# Side-chain chemistry at a nanobody interface with an archaeal nucleotidyltransferase

This site sets acidic side chains beside greasy ones. A binder has to cover leucines, proline and tyrosine while approaching aspartates that are costly to take out of water. The target is a nucleotidyltransferase domain-containing protein from a Candidatus Jordarchaeia archaeon, possibly shown as just one of its domains.

Target sequence: MPGLELTSEVLKRLKTFFDKIEDLDFVVVYGSFARGDSTPTSDIDLALKFHTQTNYSKVSKIIMDLAKNLQVVEDRIDLLPLQEDLPIELLFKIVRDGIFITGNHESYKKFRDKTISMYLDFKLFKEKLKLQEKYLKTLIAETSPKPQK

Starting nanobody: QVQLVESGGGLVQAGGSLRLSCAASGRTLDDYAIGWFRQAPGKEREIVGAIRWSDGSTYYADSVRGRVTISRDYAQNTVYLQMNSLKPEDTAVYYCAATRYWSKTALRHPLAYKYWGQGTQVTVSS

Computed backbone of the complex, before any changes:
């Protein structure tokens, strides 16, 4: 199967497709497809923020219809419904690489700004724990009996 | 509330096979995917593969592709991990977990999973 690249024509096609879905707050493309470093086997990674709760059936139908529109197999499309309980590291990668496709741009900006703020807090917390763990390992090694053979 | 219990772990020789089971109870799995993770000593927990409960669609990590099969028994509310051609590098504690996300991107992340089993030890001797 030939690779699909993220061109202005593909962006317009995605926008036209998602504009028909009323329950969407915004749509973002991310991952290797958005970065321009995808391979012929790379997924098309899309993050969708819905106004209402979604379910598997709704997401599956969107995947099926989009795959038909883009003339790719369904396995090439990965749709991630955005919710705040997703890992912050994942949410950050989405906004870092993300290209806004359509929807409420102000909602996306608020989501992006909140995600970046939360990620920076998380990163600082991880660094603090890493330093504490290193200190504890040093202390344990200094006070531990040496193993007998 | 979903409760998950793994079983089927043990000691196996390299090249051998083992089938792990993940029995679920508490509520219906219709909106969930069940992932299998493993954690070797000193390493981070990593995805092995997952199955979407409603339609049986599967995902496998590249490191195990071709050697594992995930299946479900809808009537028994149980998910299986069949592992073949086992290597010493497969030695780990294996966990099953449940998530309501269906994307491959989320399936790889342990923090996207709300419910976890206790784990079962698999040891592959050389």
């Amino acid at each position: 199967m030939p690779g699909l690249e993220l061109t202005s024509e593909v962006l317009k096609r995605l926008k036209t497709f998602f504009d028909k879905i009323e329950d969407l707050d915004f749509v973002v493309v991310y991952g290797s497809f958005a970065r321009g470093d995808s391979t012929p086997t790379s997924d098309i990674d899309l993050a969708l923020k819905f106004h209402t709760q979604t379910n598997y059936s709704k997401v599956s139908k969107i995947i099926m219809d989009l795959a038909k529109n883009l003339q790719v197999v369904e396995d090439r499309i990965d749709l991630l419904p955005l919710q705040e309980d997703l890992p912050i590291e994942l949410l950050f990668k989405i906004v870092r690489d993300g290209i806004f496709i359509t929807g409420n741009h102000e909602s996306y900006k608020k989501f992006r700004d909140k995600t970046i703020s939360m990620y920076l807090d998380f990163k600082l917390f991880k660094e603090k724990l890493k330093l504490q763990e290193k200190y504890l390992k040093t202390l344990i090694a200094e006070t531990s009996p040496k193993p007998q053979k | 509330q979903v409760q998950l219990v793994e079983s089927g772990g043990g000691l196996v020789q390299a090249g051998g096979s083992l089938r792990l089971s993940c029995a679920a109870s508490g509520r219906t799995l219709d909106d969930y995917a069940i992932g299998w993770f493993r954690q070797a000593p000193g390493k981070e927990r990593e995805i092995v593969g997952a199955i979407r409960w409603s339609d049986g669609s599967t995902y496998y990590a590249d490191s195990v592709r071709g050697r594992v099969t995930i299946s479900r028994d809808y009537a028994q509310n149980t998910v299986y991990l069949q592992m073949n051609s086992l290597k010493p590098e497969d030695t780990a504690v294996y966990y099953c977990a449940a998530t309501r996300y269906w994307s491959k991107t989320a399936l790889r992340h342990p923090l996207a999973y709300k419910y976890w089993g206790q784990g079962t030890q698999v040891t592959v001797s050389s």

All structures are predicted, and every statement about binding is computed from them rather than measured. Numbering runs sequentially along each chain and follows no antibody scheme.

In the starting model, the nanobody's CDR3 loop spans a target strand carrying Asp78 and Leu80 and reaches Pro87 and Leu90, while CDR2 meets the target's helical Tyr56. Each variant alters the running best, which begins as this starting design.

## CDR3 and the target strand

Changing binder tyrosine 101 to tryptophan and lysine 104 to histidine is predicted to diminish binding sharply. Tyr101 lies against target Leu80, Gln83, Asp85 and Leu86 and hydrogen-bonds to Asp85, while Lys104 forms salt bridges with target Asp43 and Asp75. The variant has no reliable docked structure. Histidine is shorter than lysine and mostly neutral, so it probably serves those acids poorly, though the tryptophan may also be responsible.

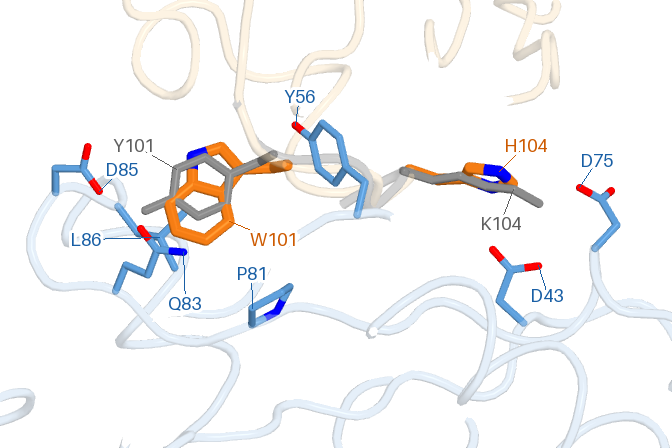
Tyrosine 101 to tryptophan and lysine 104 to histidine near target Asp43, Asp75 and Asp85, with old side chains gray, new ones orange and target residues blue. The close-ups each come from a single predicted structure, whose polar contacts are dashed; some don't hold up in repeat predictions, and the text doesn't count them.

With tyrosine 101 to glycine and threonine 105 to tyrosine, computed binding goes far down. Binder Thr105 hydrogen-bonds to target Tyr30 and Asp78 and nestles against Tyr30 and Leu90. A large ring may not fit there, and glycine gives up all of Tyr101's side-chain contacts. The model cannot place this variant with confidence.

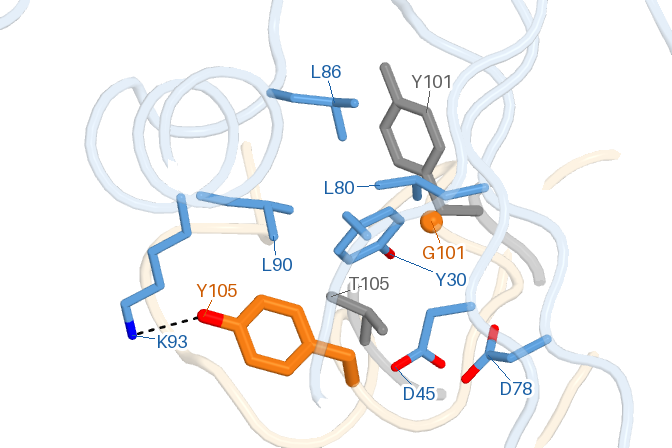
Threonine 105 to tyrosine and tyrosine 101 to glycine, with target Tyr30, Asp78, Leu80 and Leu90.

Aspartate 55 to serine, serine 103 to lysine and leucine 111 to arginine together bring a large drop in predicted binding. In the running best, Asp55 hydrogen-bonds to target Tyr56, Ser103 hydrogen-bonds to Asp78 beside Leu80, and Leu111 rests on Pro87. No dependable complex emerges, perhaps because two long, charged side chains now face largely nonpolar surface.

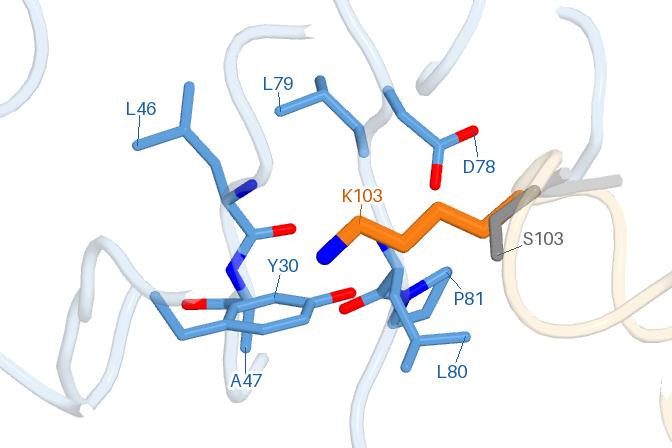
Serine 103 to lysine, overlaid on the earlier design's pose, beside target Asp78 and Leu80.

## CDR2 and the helical face

Changing aspartate 55 to tyrosine and alanine 112 to phenylalanine sends computed binding steeply down. Binder Asp55 sits against target Tyr56, and Ala112 against Pro87. Either new ring could crowd its neighbor, but the docking is too uncertain to say which.

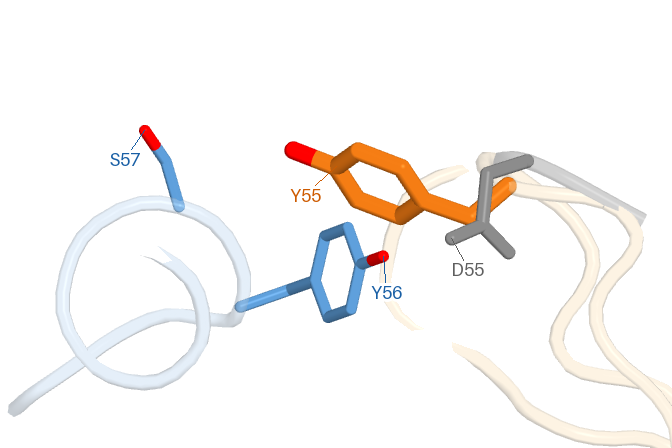
Aspartate 55 to tyrosine, overlaid on the earlier design's pose, with target Tyr56 and Ser57.

Serine 54 to arginine, aspartate 55 to glycine and arginine 100 to glutamine leave predicted binding about level. Arg54 leans on target Tyr56 as the serine does, Gly55 loses the hydrogen bond and only grazes the ring, and position 100 has no lasting contact in either form. Binder Ser103 also loses its bond to Asp78. Both hydrogen bonds seem dispensable in this combination, and the starting design remains the running best.

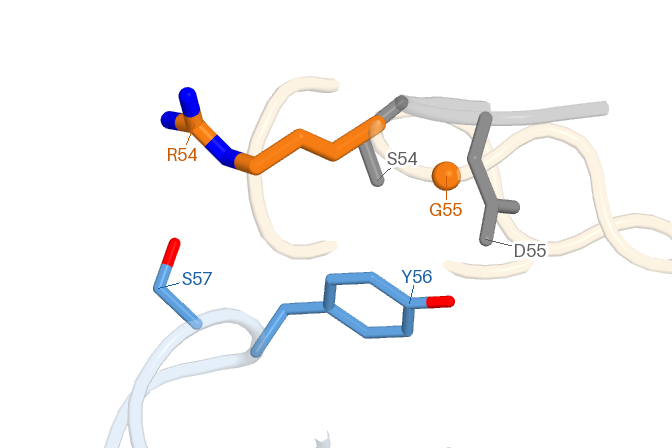
Serine 54 to arginine and aspartate 55 to glycine, next to target Tyr56 and Ser57.

Serine 54 to glycine with serine 57 to arginine is predicted to boost binding, and both changes enter the running best. Gly54 lets go of target Tyr56, and the bond from binder Ser103 to Asp78 again disappears. Arg57 brushes target Glu74, where the serine has no steady partner. Attraction to this acidic edge could contribute, although so light a contact is thin evidence.

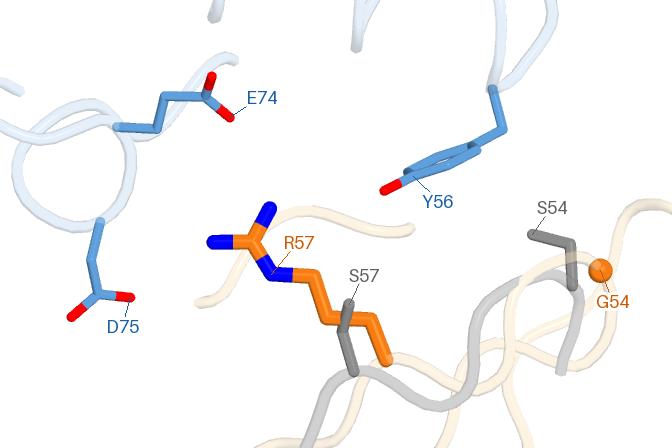
Serine 57 to arginine and serine 54 to glycine, with target Tyr56, Glu74 and Asp75.

When arginine 57 goes to phenylalanine and serine 103 to threonine, computed binding goes down heavily. The first change removes the positive charge near target Glu74, and the second adds a methyl group where the serine already touches Leu80. Either might matter, and no trustworthy pose is available to separate them.

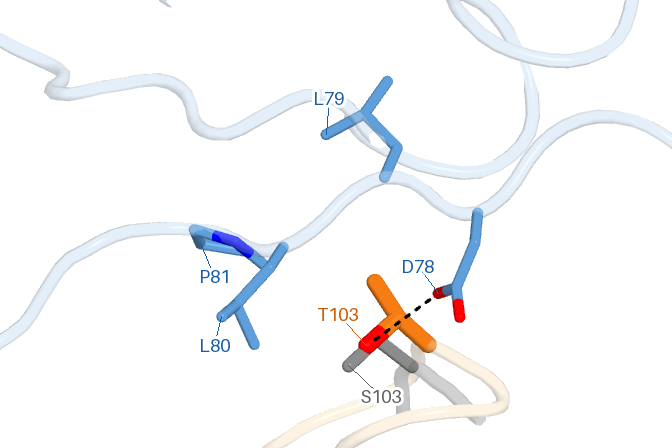
Serine 103 to threonine beside target Asp78, Leu79, Leu80 and Pro81.

## CDR3 and the leucine-proline patch

Serine 103 to alanine, alanine 106 to phenylalanine and leucine 111 to arginine are predicted to diminish binding greatly. Binder Ala106 only skims target Leu80 and Leu90, but that need not mean there is room for a ring. Arg111 again replaces a nonpolar partner of Pro87 with a charge. With the complex unresolved, these explanations stay tentative.

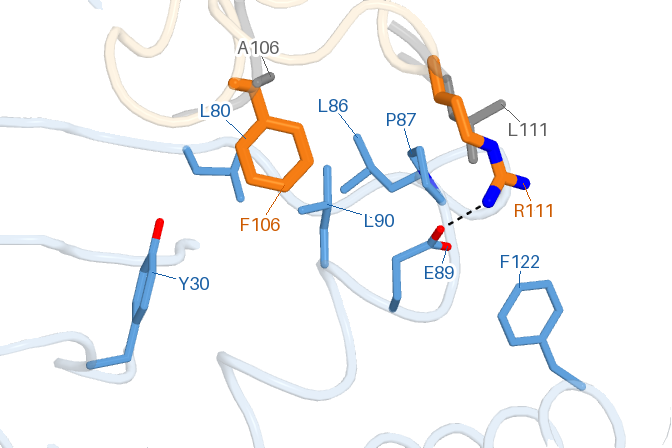
Alanine 106 to phenylalanine and leucine 111 to arginine, near target Leu80, Pro87 and Leu90.

Threonine 105 to leucine, on its own, makes computed binding go down. Leucine keeps the packing against target Tyr30 and Leu90 and reaches Ile94, but the hydrogen bonds to Tyr30 and Asp78 vanish, including the one from the binder backbone. Extra nonpolar contact apparently cannot pay for leaving those polar groups without their partner.

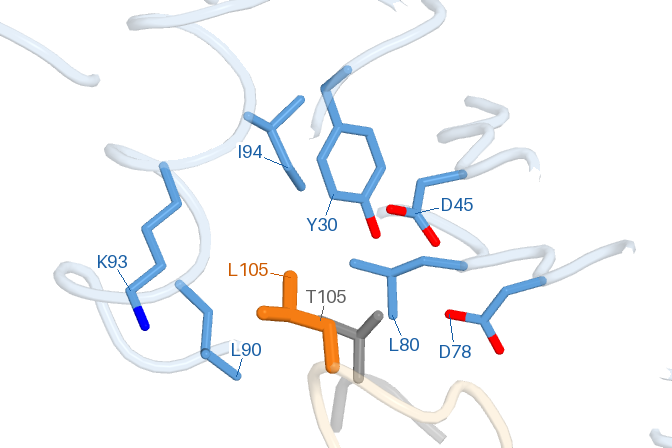
Threonine 105 to leucine among target Tyr30, Asp78, Leu90 and Ile94.

Pairing threonine 105 to serine with alanine 112 to leucine is predicted to diminish binding severely. Serine keeps the hydrogen bonds to target Tyr30 and Asp78 but loses the packing on Tyr30 and Leu90. Leu112 touches target Leu86 and Pro87, while binder Leu111 comes off Pro87. New hydrogen bonds from binder Asp55 and Tyr101 do not offset this. The missing methyl group, displacement by the larger Leu112, or both could be the cause.

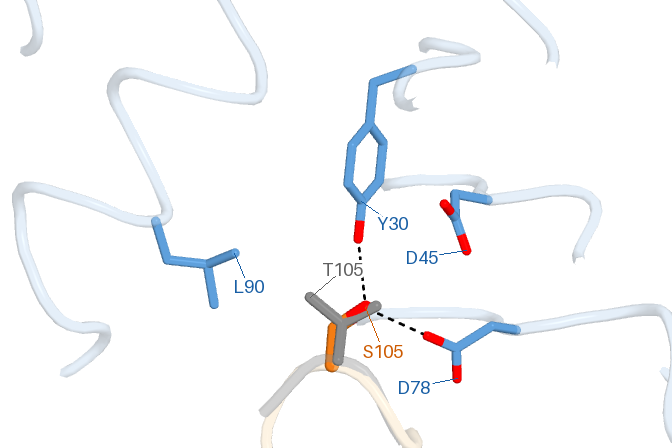
Threonine 105 to serine, with target Tyr30, Asp45, Asp78 and Leu90.

Aspartate 55 to leucine plus serine 103 to lysine takes computed binding far down. Leucine cannot make the aspartate's hydrogen bond to target Tyr56, although the earlier glycine variant manages without it. Lysine may be too long for the space beside Leu80, even with Asp78 nearby, but the model offers no convincing placement to check.

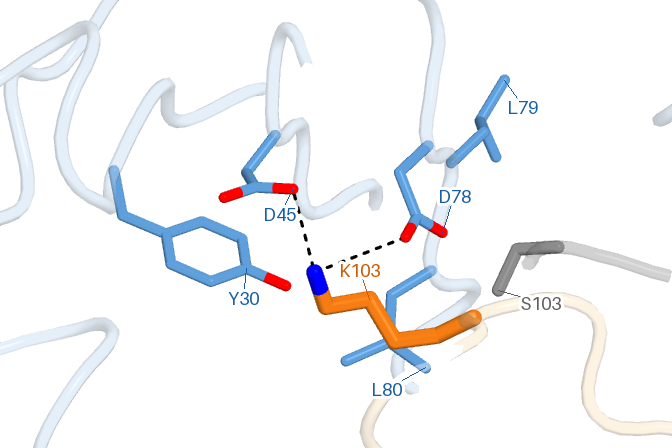
Serine 103 to lysine near target Tyr30, Asp45, Asp78 and Leu80.

Arginine 52 to glycine, arginine 57 to aspartate and leucine 111 to aspartate cause a major fall in predicted binding. The running best has light contacts from Arg52 to target Tyr56 and from Arg57 to Glu74, with Leu111 on Pro87. The variant finds no clear binding position. It sheds two positive charges and adds two negative ones, which plausibly makes an acidic site repel it.

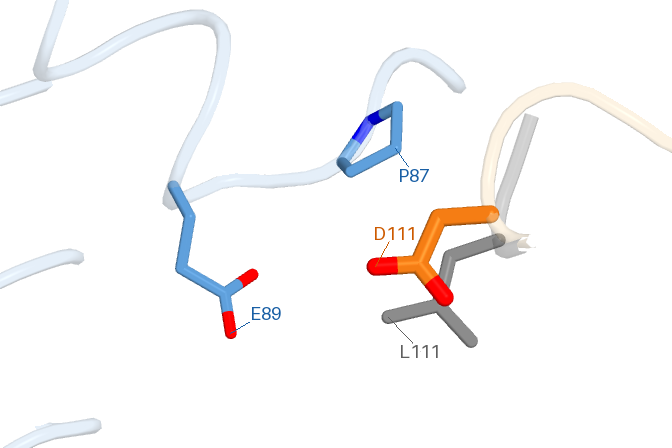
Leucine 111 to aspartate, overlaid on the earlier design's pose, beside target Pro87 and Glu89.

## The loops around target Tyr56

Changing glycine 54 to serine is predicted to boost binding, and the serine is carried forward. It touches target Tyr56 only lightly, but the backbones of binder Asp31, Ala33 and Arg100 gain hydrogen bonds to that tyrosine, while Thr105 loses its backbone bond to Asp78. The loops seem to settle differently. This running best differs from the start only by Arg57, so the arginine accounts for its computed advantage over the start.

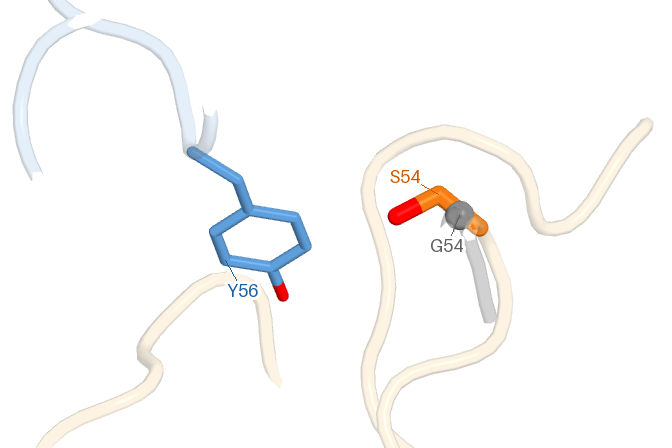
Glycine 54 to serine beside target Tyr56.

With threonine 99 to isoleucine and tyrosine 101 to tryptophan, computed binding goes down a long way. Ile99 loses a faint contact with target Tyr56. Trp101 leaves the tyrosine's patch for target Thr54, Asn55, Tyr56, Val59, Pro81 and Glu84, hydrogen-bonding to Glu84 instead of Asp85. The backbone bonds from binder Asp31 and Ala33 to Tyr56 also go. The larger ring may force a less favorable arrangement, though the isoleucine could share responsibility.

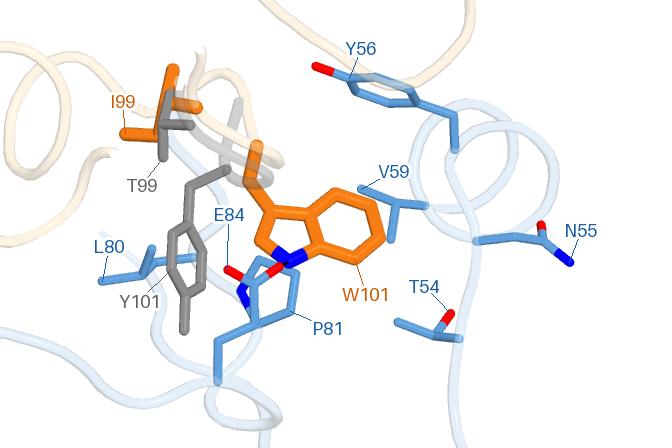
Tyrosine 101 to tryptophan and threonine 99 to isoleucine, with target Tyr56, Val59, Pro81 and Glu84.

Threonine 28 to asparagine, alanine 33 to serine and glycine 56 to alanine make computed binding go up, and all three are kept. None of the new residues holds a steady target contact. The backbone bonds from binder positions 31, 33 and 100 to target Tyr56 disappear, while binder Asp55 regains its hydrogen bond and packing there. The contacts do not clearly explain the gain, which may reflect loop shape.

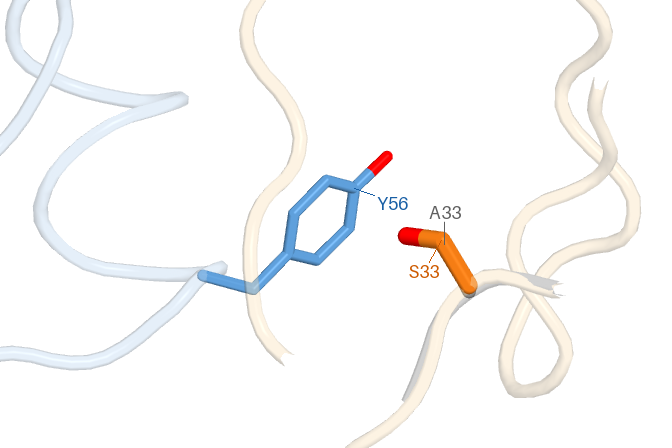
Alanine 33 to serine, shown with target Tyr56.

## The interface as a whole

The best design carries Asn28, Ser33, Ala56 and Arg57. Its interface is modelled with confidence, and it is predicted to bind far better than the start.

Final nanobody: QVQLVESGGGLVQAGGSLRLSCAASGRNLDDYSIGWFRQAPGKEREIVGAIRWSDARTYYADSVRGRVTISRDYAQNTVYLQMNSLKPEDTAVYYCAATRYWSKTALRHPLAYKYWGQGTQVTVSS

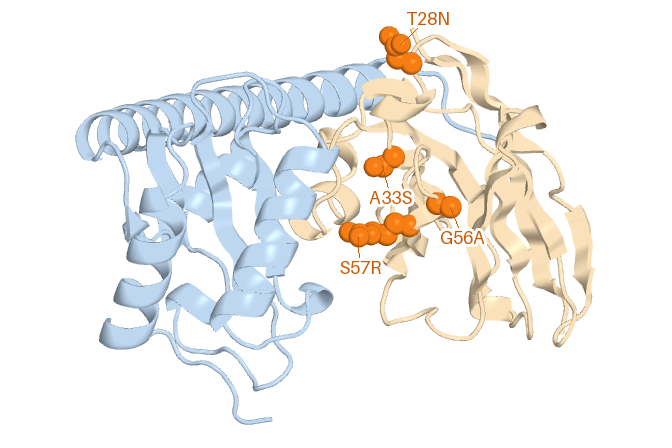
The final complex, with the target pale blue, the binder pale orange and side chains that differ from the start as orange spheres.

The predictions favor keeping the original CDR3, which carries most of the interface. Binder Lys104 supplies a long, positive side chain for target Asp43 and Asp75. Thr105 offers a hydroxyl for Tyr30 and Asp78 along with compact packing against Leu90. Tyr101 covers Leu80 and Leu86 while bonding to Asp85, and a small Ser103 fits between Asp78 and Leu80. His109, Leu111 and a small Ala112 cover Pro87. Binder Arg52, Asp55 and Trp102 surround target Tyr56, and the models prefer serine to glycine at 54 and arginine to serine at 57.

The clearest thing to avoid is trading the hydroxyl at 105 for a purely nonpolar side chain. On weaker evidence from combined changes, the predictions also disfavor replacing Tyr101 or Lys104, adding bulk at 103, 106 or 112, putting a charge at 111, and making the binder more acidic.